Engineer: The target is a zinc finger CHCC-type domain-containing protein from Alphaproteobacteria: MDHSSIPHFHNDDGVSKIEISAREFQCIGALPPFDHPHIYLDMGAENEIVCPYCSTHYIYNSKLTEGLADPVSALFQPEQD

The starting binder is a nanobody: QLQLVESGGGLVQPGGSLRLSCEASGFSLSNYFMYWYRQAPGKQRELVAFIGLNGRLMYADSVKGRFTISRDNAKNTVYLQMNSLRPEDTAIYYCVTLIERDDRLDLYWGKGTPVTVSS

Computed backbone of the complex, before any changes:
């Protein structure tokens, strides 16, 4: 699979902030079919960023299990083989 | 070429107010969003405020109720009104947006404007 290996996140729970274990990720905003355009965000050396489409506040937390989020429900895994 | 120019920083006493401005050129703010980040001496940069495409706002908990972000699309300018200033608000304040680099959106920083809150 040539999909990006970066994690994808959404905020259907509507929380004010989502902690994530990655600085590079895609925000999809909500679960399909209500997702916004999937946008590749990169915090660079910083520890937080806000998605320009849905205004979700993402905070980097290196203590989380790699590839996961808090709340853990924010992780979106597209259906793949 | 995209440019972000901050102004309005300075020295102010605790309890005072300042208004920061960020003028953008090379793009129209009506189609973009803006951040204010700040960096206190010896600390990591932190997000202070955000204004999105539809006027959605976000504030850091430490400034909520005291700071207000706004924009004037006719002047292509974003503002940060800072009231009830405290010594811990001392920092360099940066106007920030996202720009596309390669296949991703990266943070693009202004030069910063220093704010000192001190007796």
């Amino acid at each position: 699979m040539d999909h990006s290996s970066i994690p994808h996140f959404h905020n259907d729970d509507g929380v004010s902030k989502i902690e994530i274990s990655a600085r590079e990720f895609q925000c999809i905003g909500a679960l399909p079919p209500f997702d916004h355009p999937h946008i590749y965000l990169d915090m660079g050396a910083e520890n937080e960023i806000v998605c320009p489409y849905c205004s979700t506040h993402y905070i980097y937390n290196s203590k989380l299990t790699e590839g996961l989020a808090d709340p853990v429900s924010a992780l979106f895994q597209p259906e793949q083989d | 070429q995209l440019q972000l120019v901050e102004s309005g920083g300075g020295l102010v006493q605790p309890g005072g107010s300042l208004r920061l401005s960020c003028e953008a050129s090379g793009f129209s703010l009506s189609n973009y969003f803006m951040y204010w980040y700040r960096q206190a001496p010896g600390k990591q940069r932190e997000l202070v405020a955000f204004i999105g495409l539809n006027g959605r706002l976000m504030y850091a908990d430490s400034v909520k109720g005291r700071f207000t972000i706004s924009r004037d699309n006719a002047k292509n300018t974003v503002y940060l009104q800072m009231n009830s200033l405290r010594p811990e608000d001392t920092a360099i304040y940066y106007c920030v947006t996202l720009i596309e680099r390669d296949d991703r959106l990266d943070l693009y920083w202004g030069k910063g404007t220093p704010v000192t809150v001190s007796s």

Where do they meet?

Analyst: Mainly along target residues Ile39 to His57, a stretch of strands and loops. It offers nonpolar surface at Ile39, Ile49, Val50 and Pro52, and negative charge at Asp42, Glu46 and Glu48. The nanobody uses its framework and all three CDR loops. Numbering is sequential along each chain, not by an antibody scheme. All structures and effects here are computational predictions assessed at the interface, not measurements.

Engineer: What does M58L do in the binder's CDR2?

Analyst: It ranks better and becomes the baseline. Met58 rests against target His57, while Leu58 reaches both His57 and Val50. Binder Leu53 also picks up a contact with target Pro52. The branched side chain probably fits this strand surface more snugly.

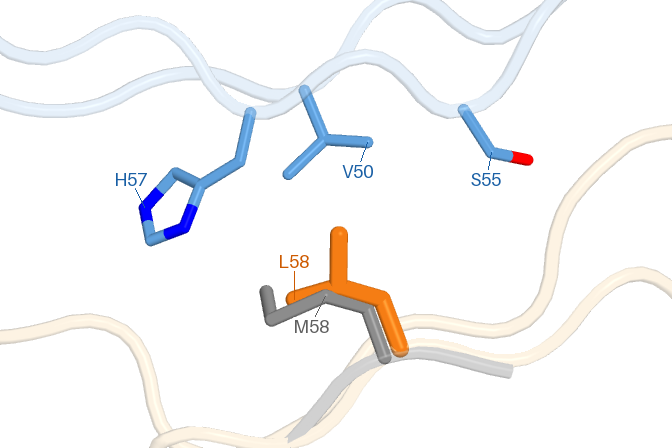
M58L, with the old side chain in gray, the new one in orange, and target Val50, Ser55 and His57 in blue. Each close-up shows one of several predicted models, with close polar atoms joined by dashes; only those that persist from model to model count as bonds in the text.

Engineer: And F33L in CDR1?

Analyst: A large predicted loss. Phe33 lies against target Pro52, and with leucine the candidate has no reliable placement. Aromatic faces often stack well on proline, which may be what leucine cannot supply.

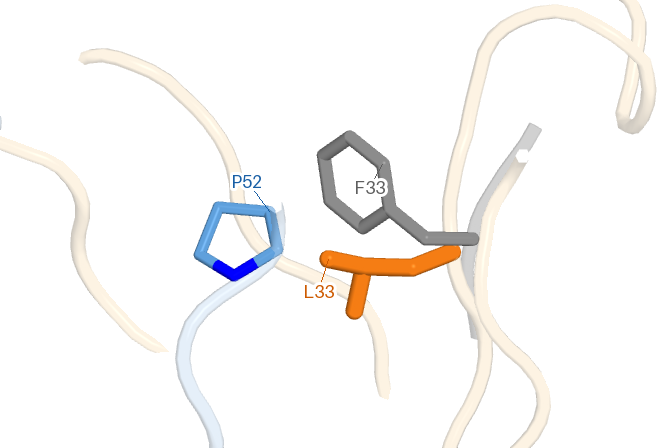
F33L beside target Pro52.

Engineer: How does F50Q in CDR2 fare?

Analyst: It ranks far worse. In the baseline, binder Phe50 covers target Val50 and Ser55. Glutamine leaves the binding arrangement uncertain, and a flexible, polar amide is plausibly a poor cover for valine.

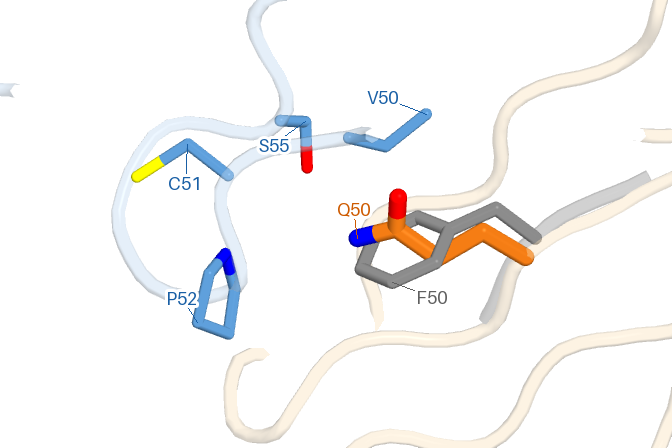
F50Q with target Val50, Cys51, Pro52 and Ser55.

Engineer: What about L58Y?

Analyst: Predicted binding is much weaker. Leu58 fits against target Val50 and His57, whereas the tyrosine candidate gives no dependable complex. Its long, rigid ring may be too bulky for a spot that accepts methionine and favors leucine.

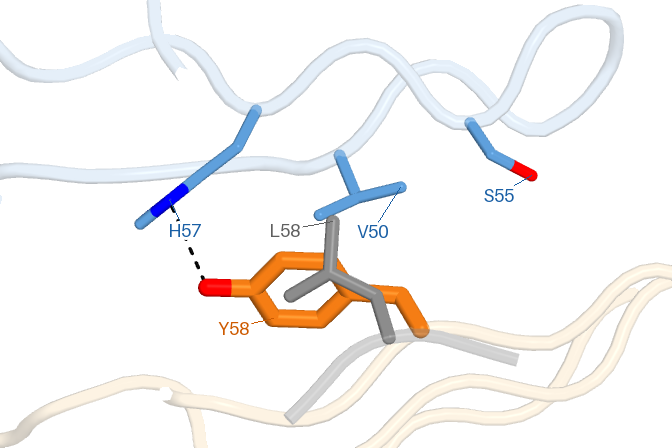
L58Y with target Val50, Ser55 and His57.

Engineer: What happens with F50M?

Analyst: It is predicted to bind far more weakly. The ring over target Val50 and Ser55 is gone, and methionine's contacts cannot be assigned with confidence. Being nonpolar seems insufficient here.

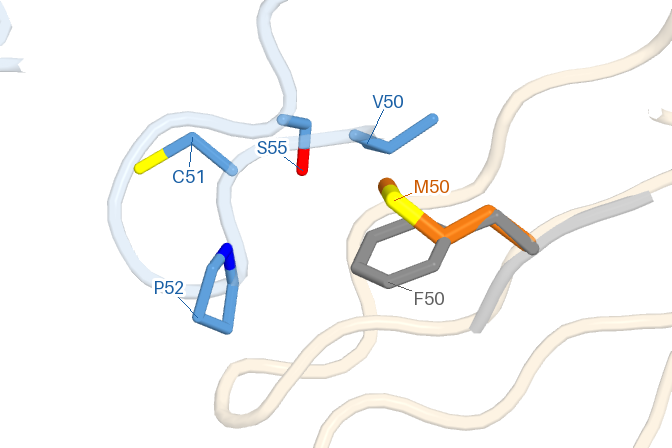
F50M laid onto the baseline's pose, with target Val50, Cys51, Pro52 and Ser55.

Engineer: And R104Y, in CDR3?

Analyst: It ranks worse. Arg104 forms salt bridges with target Glu24 and Asp42 and leans on Tyr40. The tyrosine candidate has no clear docking position. A neutral ring cannot form those bridges, which likely accounts for the loss.

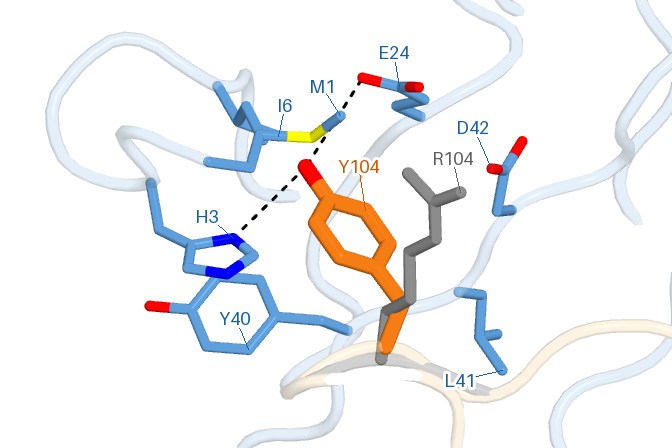
R104Y with target residues including Glu24, Tyr40, Leu41 and Asp42.

Engineer: How does F50A compare with the baseline?

Analyst: It ranks far worse, with no trustworthy bound structure. Alanine's methyl group would presumably leave a gap where the ring meets target Val50 and Ser55.

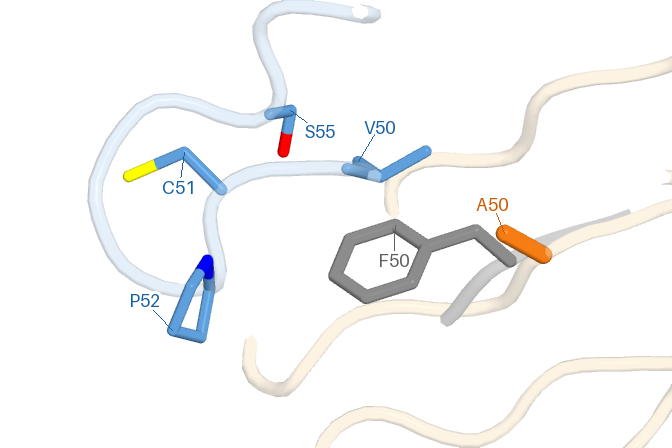
F50A near target Val50, Cys51, Pro52 and Ser55.

Engineer: And F50V?

Analyst: Another large predicted loss, again without a settled pose. Valine adds bulk over alanine, but probably falls short of spanning target Val50 and Ser55 as phenylalanine does.

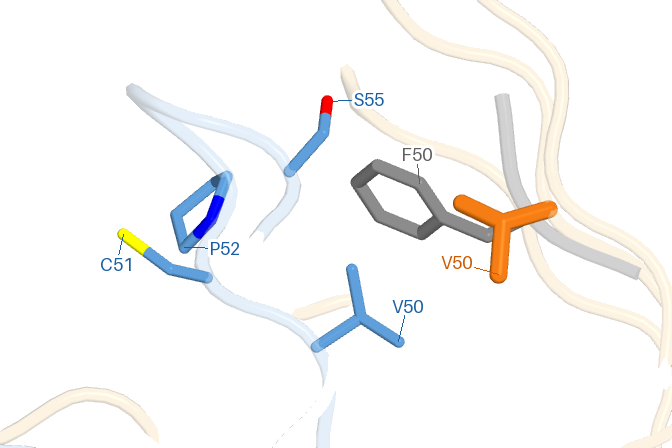
F50V alongside target Val50, Cys51, Pro52 and Ser55.

Engineer: What does the CDR3 mutation L107W do?

Analyst: It makes predicted binding much weaker. Leu107 nestles against target Glu46 and Ile49. Where tryptophan would sit is unclear, but its double ring may not match a space that suits leucine.

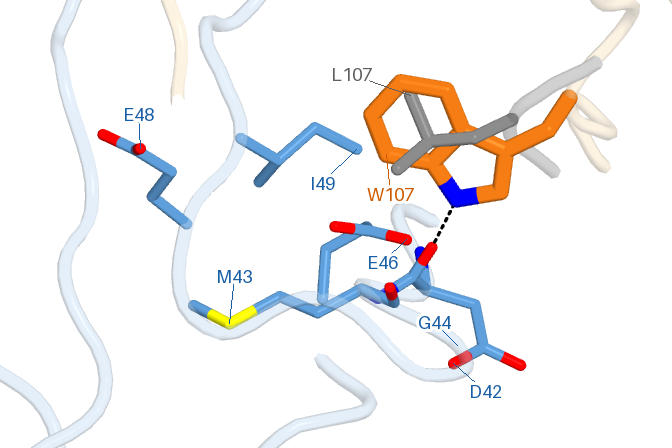
L107W with target residues including Met43, Glu46, Glu48 and Ile49.

Engineer: What about F50L?

Analyst: It ranks far worse, and the model cannot place it reliably. Even this sizeable hydrophobic residue fails to stand in for phenylalanine at target Val50 and Ser55, suggesting that the flat ring matters.

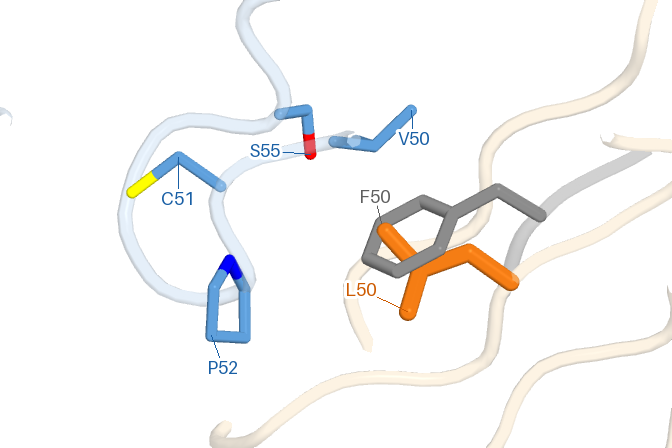
F50L with target Val50, Cys51, Pro52 and Ser55.

Engineer: How does L53I in CDR2 come out?

Analyst: It ranks about the same, so the baseline keeps leucine. Leu53 touches target Pro52 and Tyr53 and shares a backbone hydrogen bond with Pro52. Ile53 makes no consistent contact with the target, so those interactions appear to contribute little.

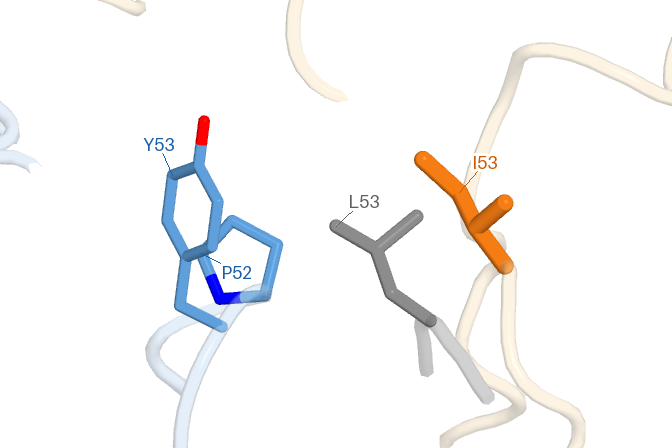
L53I beside target Pro52 and Tyr53.

Engineer: And L98V in CDR3?

Analyst: That candidate is predicted to bind far more weakly. Leu98 presses on target Pro52, as binder Phe33 does. No convincing complex emerges with valine, which is a carbon shorter and may not reach the proline.

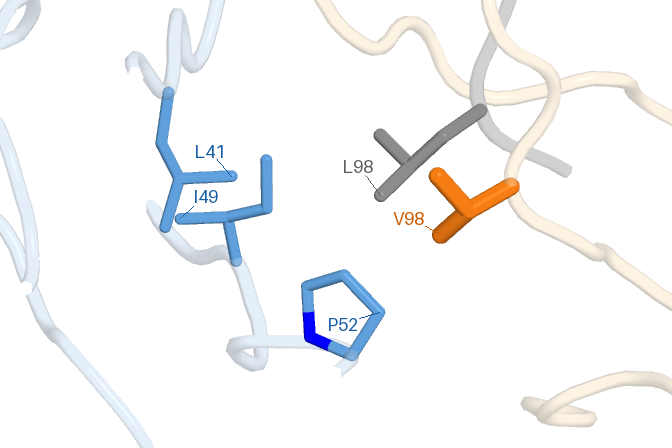
L98V with target Leu41, Ile49 and Pro52.

Engineer: What happens with L105Y in the same loop?

Analyst: A predicted gain, and it joins M58L in the baseline. Leu105 contacts target Ile39 and Leu41, while its backbone hydrogen-bonds to the backbone of target Tyr40 and Asp42. Tyr105 keeps those bonds and the Ile39 contact but drops Leu41. The ring may cover Ile39 better, though the contacts alone do not explain the gain.

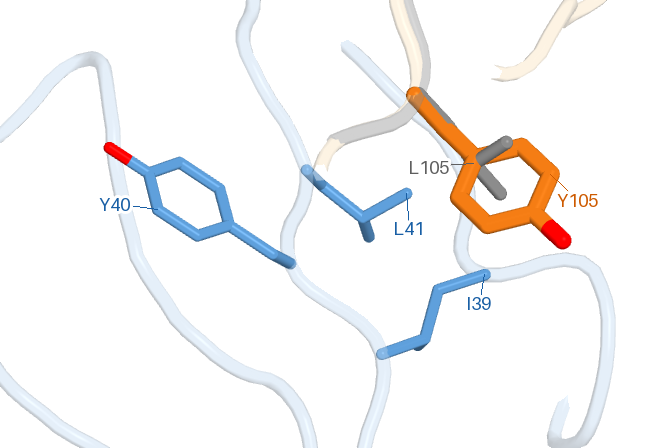
L105Y with target Ile39, Tyr40 and Leu41.

Engineer: How about L107I?

Analyst: It ranks far worse. Leucine's fit against target Glu46 and Ile49 gives way to an uncertain pose. Isoleucine is the same size but branches nearer the backbone, so this result and the tryptophan one both suggest a strict requirement for shape.

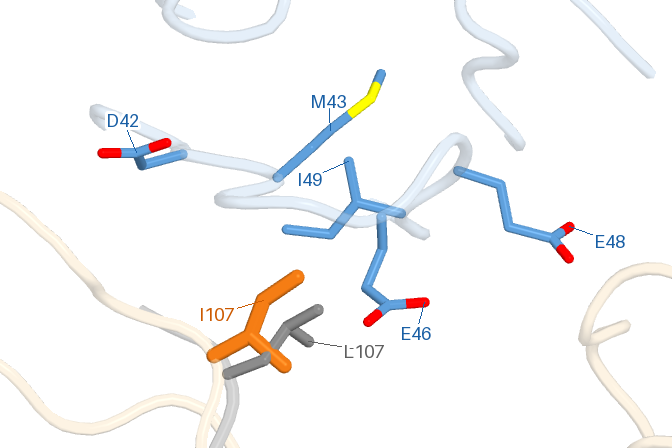
L107I with target Asp42, Met43, Glu46, Glu48 and Ile49.

Engineer: And R56H in CDR2?

Analyst: Predicted binding is essentially unchanged, and arginine stays. Arg56 rests on target Ser55, whereas His56 hydrogen-bonds to it. Binder Arg104 also gains a hydrogen bond to target Tyr40. Added hydrogen bonds need not help, perhaps because polar groups give up water to form them.

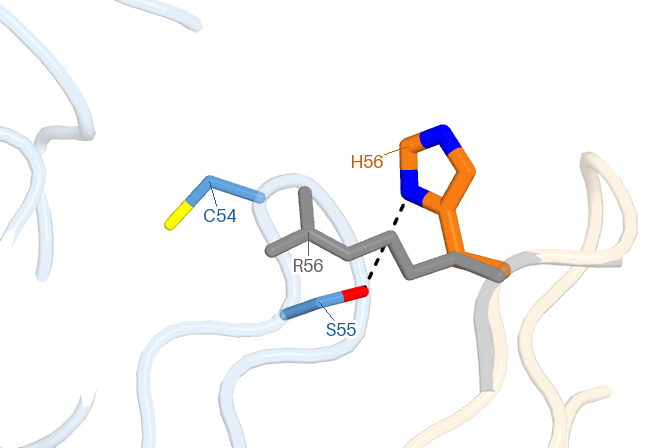
R56H beside target Cys54 and Ser55.

Engineer: What does D106K in CDR3 do?

Analyst: It is predicted to bind far more tightly and is carried into the baseline. Asp106 puts a negative charge near target Asp42, while Lys106 lies against that residue with the opposite charge. Binder Arg104 gains its hydrogen bond to target Tyr40 here too, but that bond brings no evident benefit with R56H. Relief of charge repulsion is therefore the likelier cause, even though no salt bridge is predicted for the lysine.

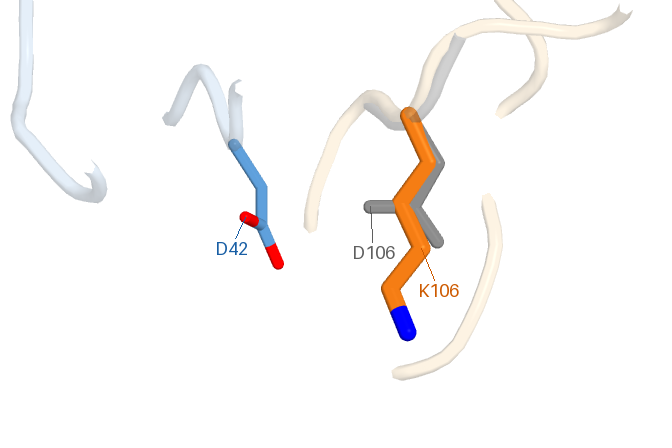
D106K beside target Asp42.

Engineer: How does F50L fare on this baseline?

Analyst: A large predicted loss, so Phe50 stays. Leu50 only grazes target Val50 and Ser55, which the ring covers. The framework loses contacts too: binder Tyr37 no longer hydrogen-bonds to the backbone of target Glu48, and binder Arg45 and Leu47 lose their packing against target Glu46 and Glu48, respectively. The ring may help seat that whole face of the nanobody.

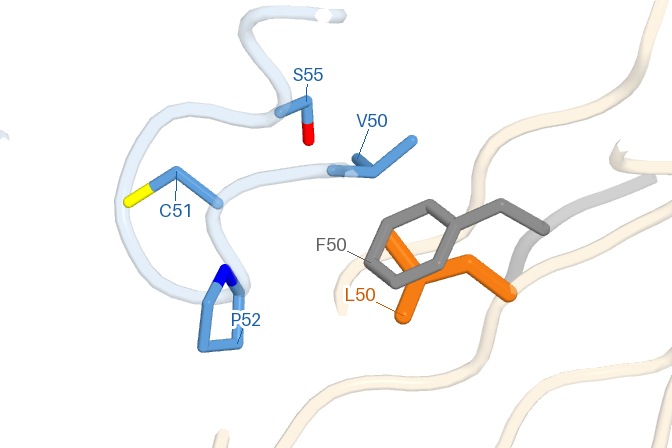
F50L near target Val50, Cys51, Pro52 and Ser55.

Engineer: Which candidate ranks best overall?

Analyst: The one combining M58L, L105Y and D106K. It ranks far better than the start, and its predicted interface is moderately confident. Its sequence is: QLQLVESGGGLVQPGGSLRLSCEASGFSLSNYFMYWYRQAPGKQRELVAFIGLNGRLLYADSVKGRFTISRDNAKNTVYLQMNSLRPEDTAIYYCVTLIERDDRYKLYWGKGTPVTVSS

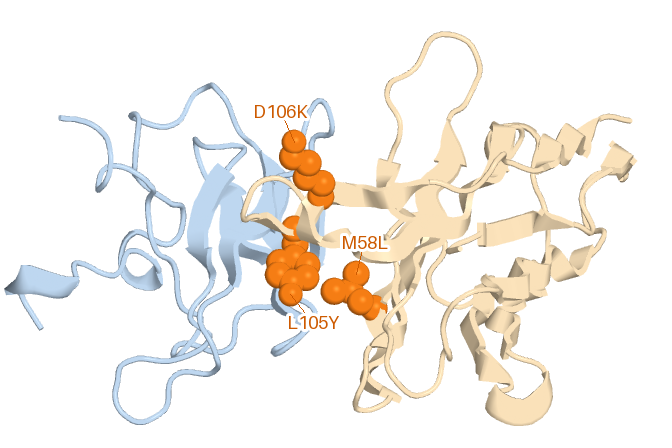
The whole final complex, with the target in pale blue, the binder in pale orange and the side chains that differ from the start as orange spheres.

Engineer: What does this target want from a binder?

Analyst: The predictions favor closely fitted nonpolar side chains around target Val50 and Pro52: phenylalanine at binder positions 33 and 50, and leucine at 58 and 98. They also favor leucine at 107, against target Glu46 and Ile49.

Near target Glu24 and Asp42 they favor positive charge, supplied by binder Arg104 and Lys106. Between those two, Tyr105 pairs its backbone with the target strand. Binder Tyr35, Tyr37, Arg45, Leu47, Asp61 and Trp109 add further contacts, though no mutation tests their worth, while positions 53 and 56 each tolerate the one substitution examined.

The predictions argue against an acidic residue beside target Asp42, removing the charge at binder position 104, or giving up the rings at 33 and 50. They also disfavor bulky aromatics at 58 and 107, and even seemingly conservative swaps to valine at 98 or isoleucine at 107.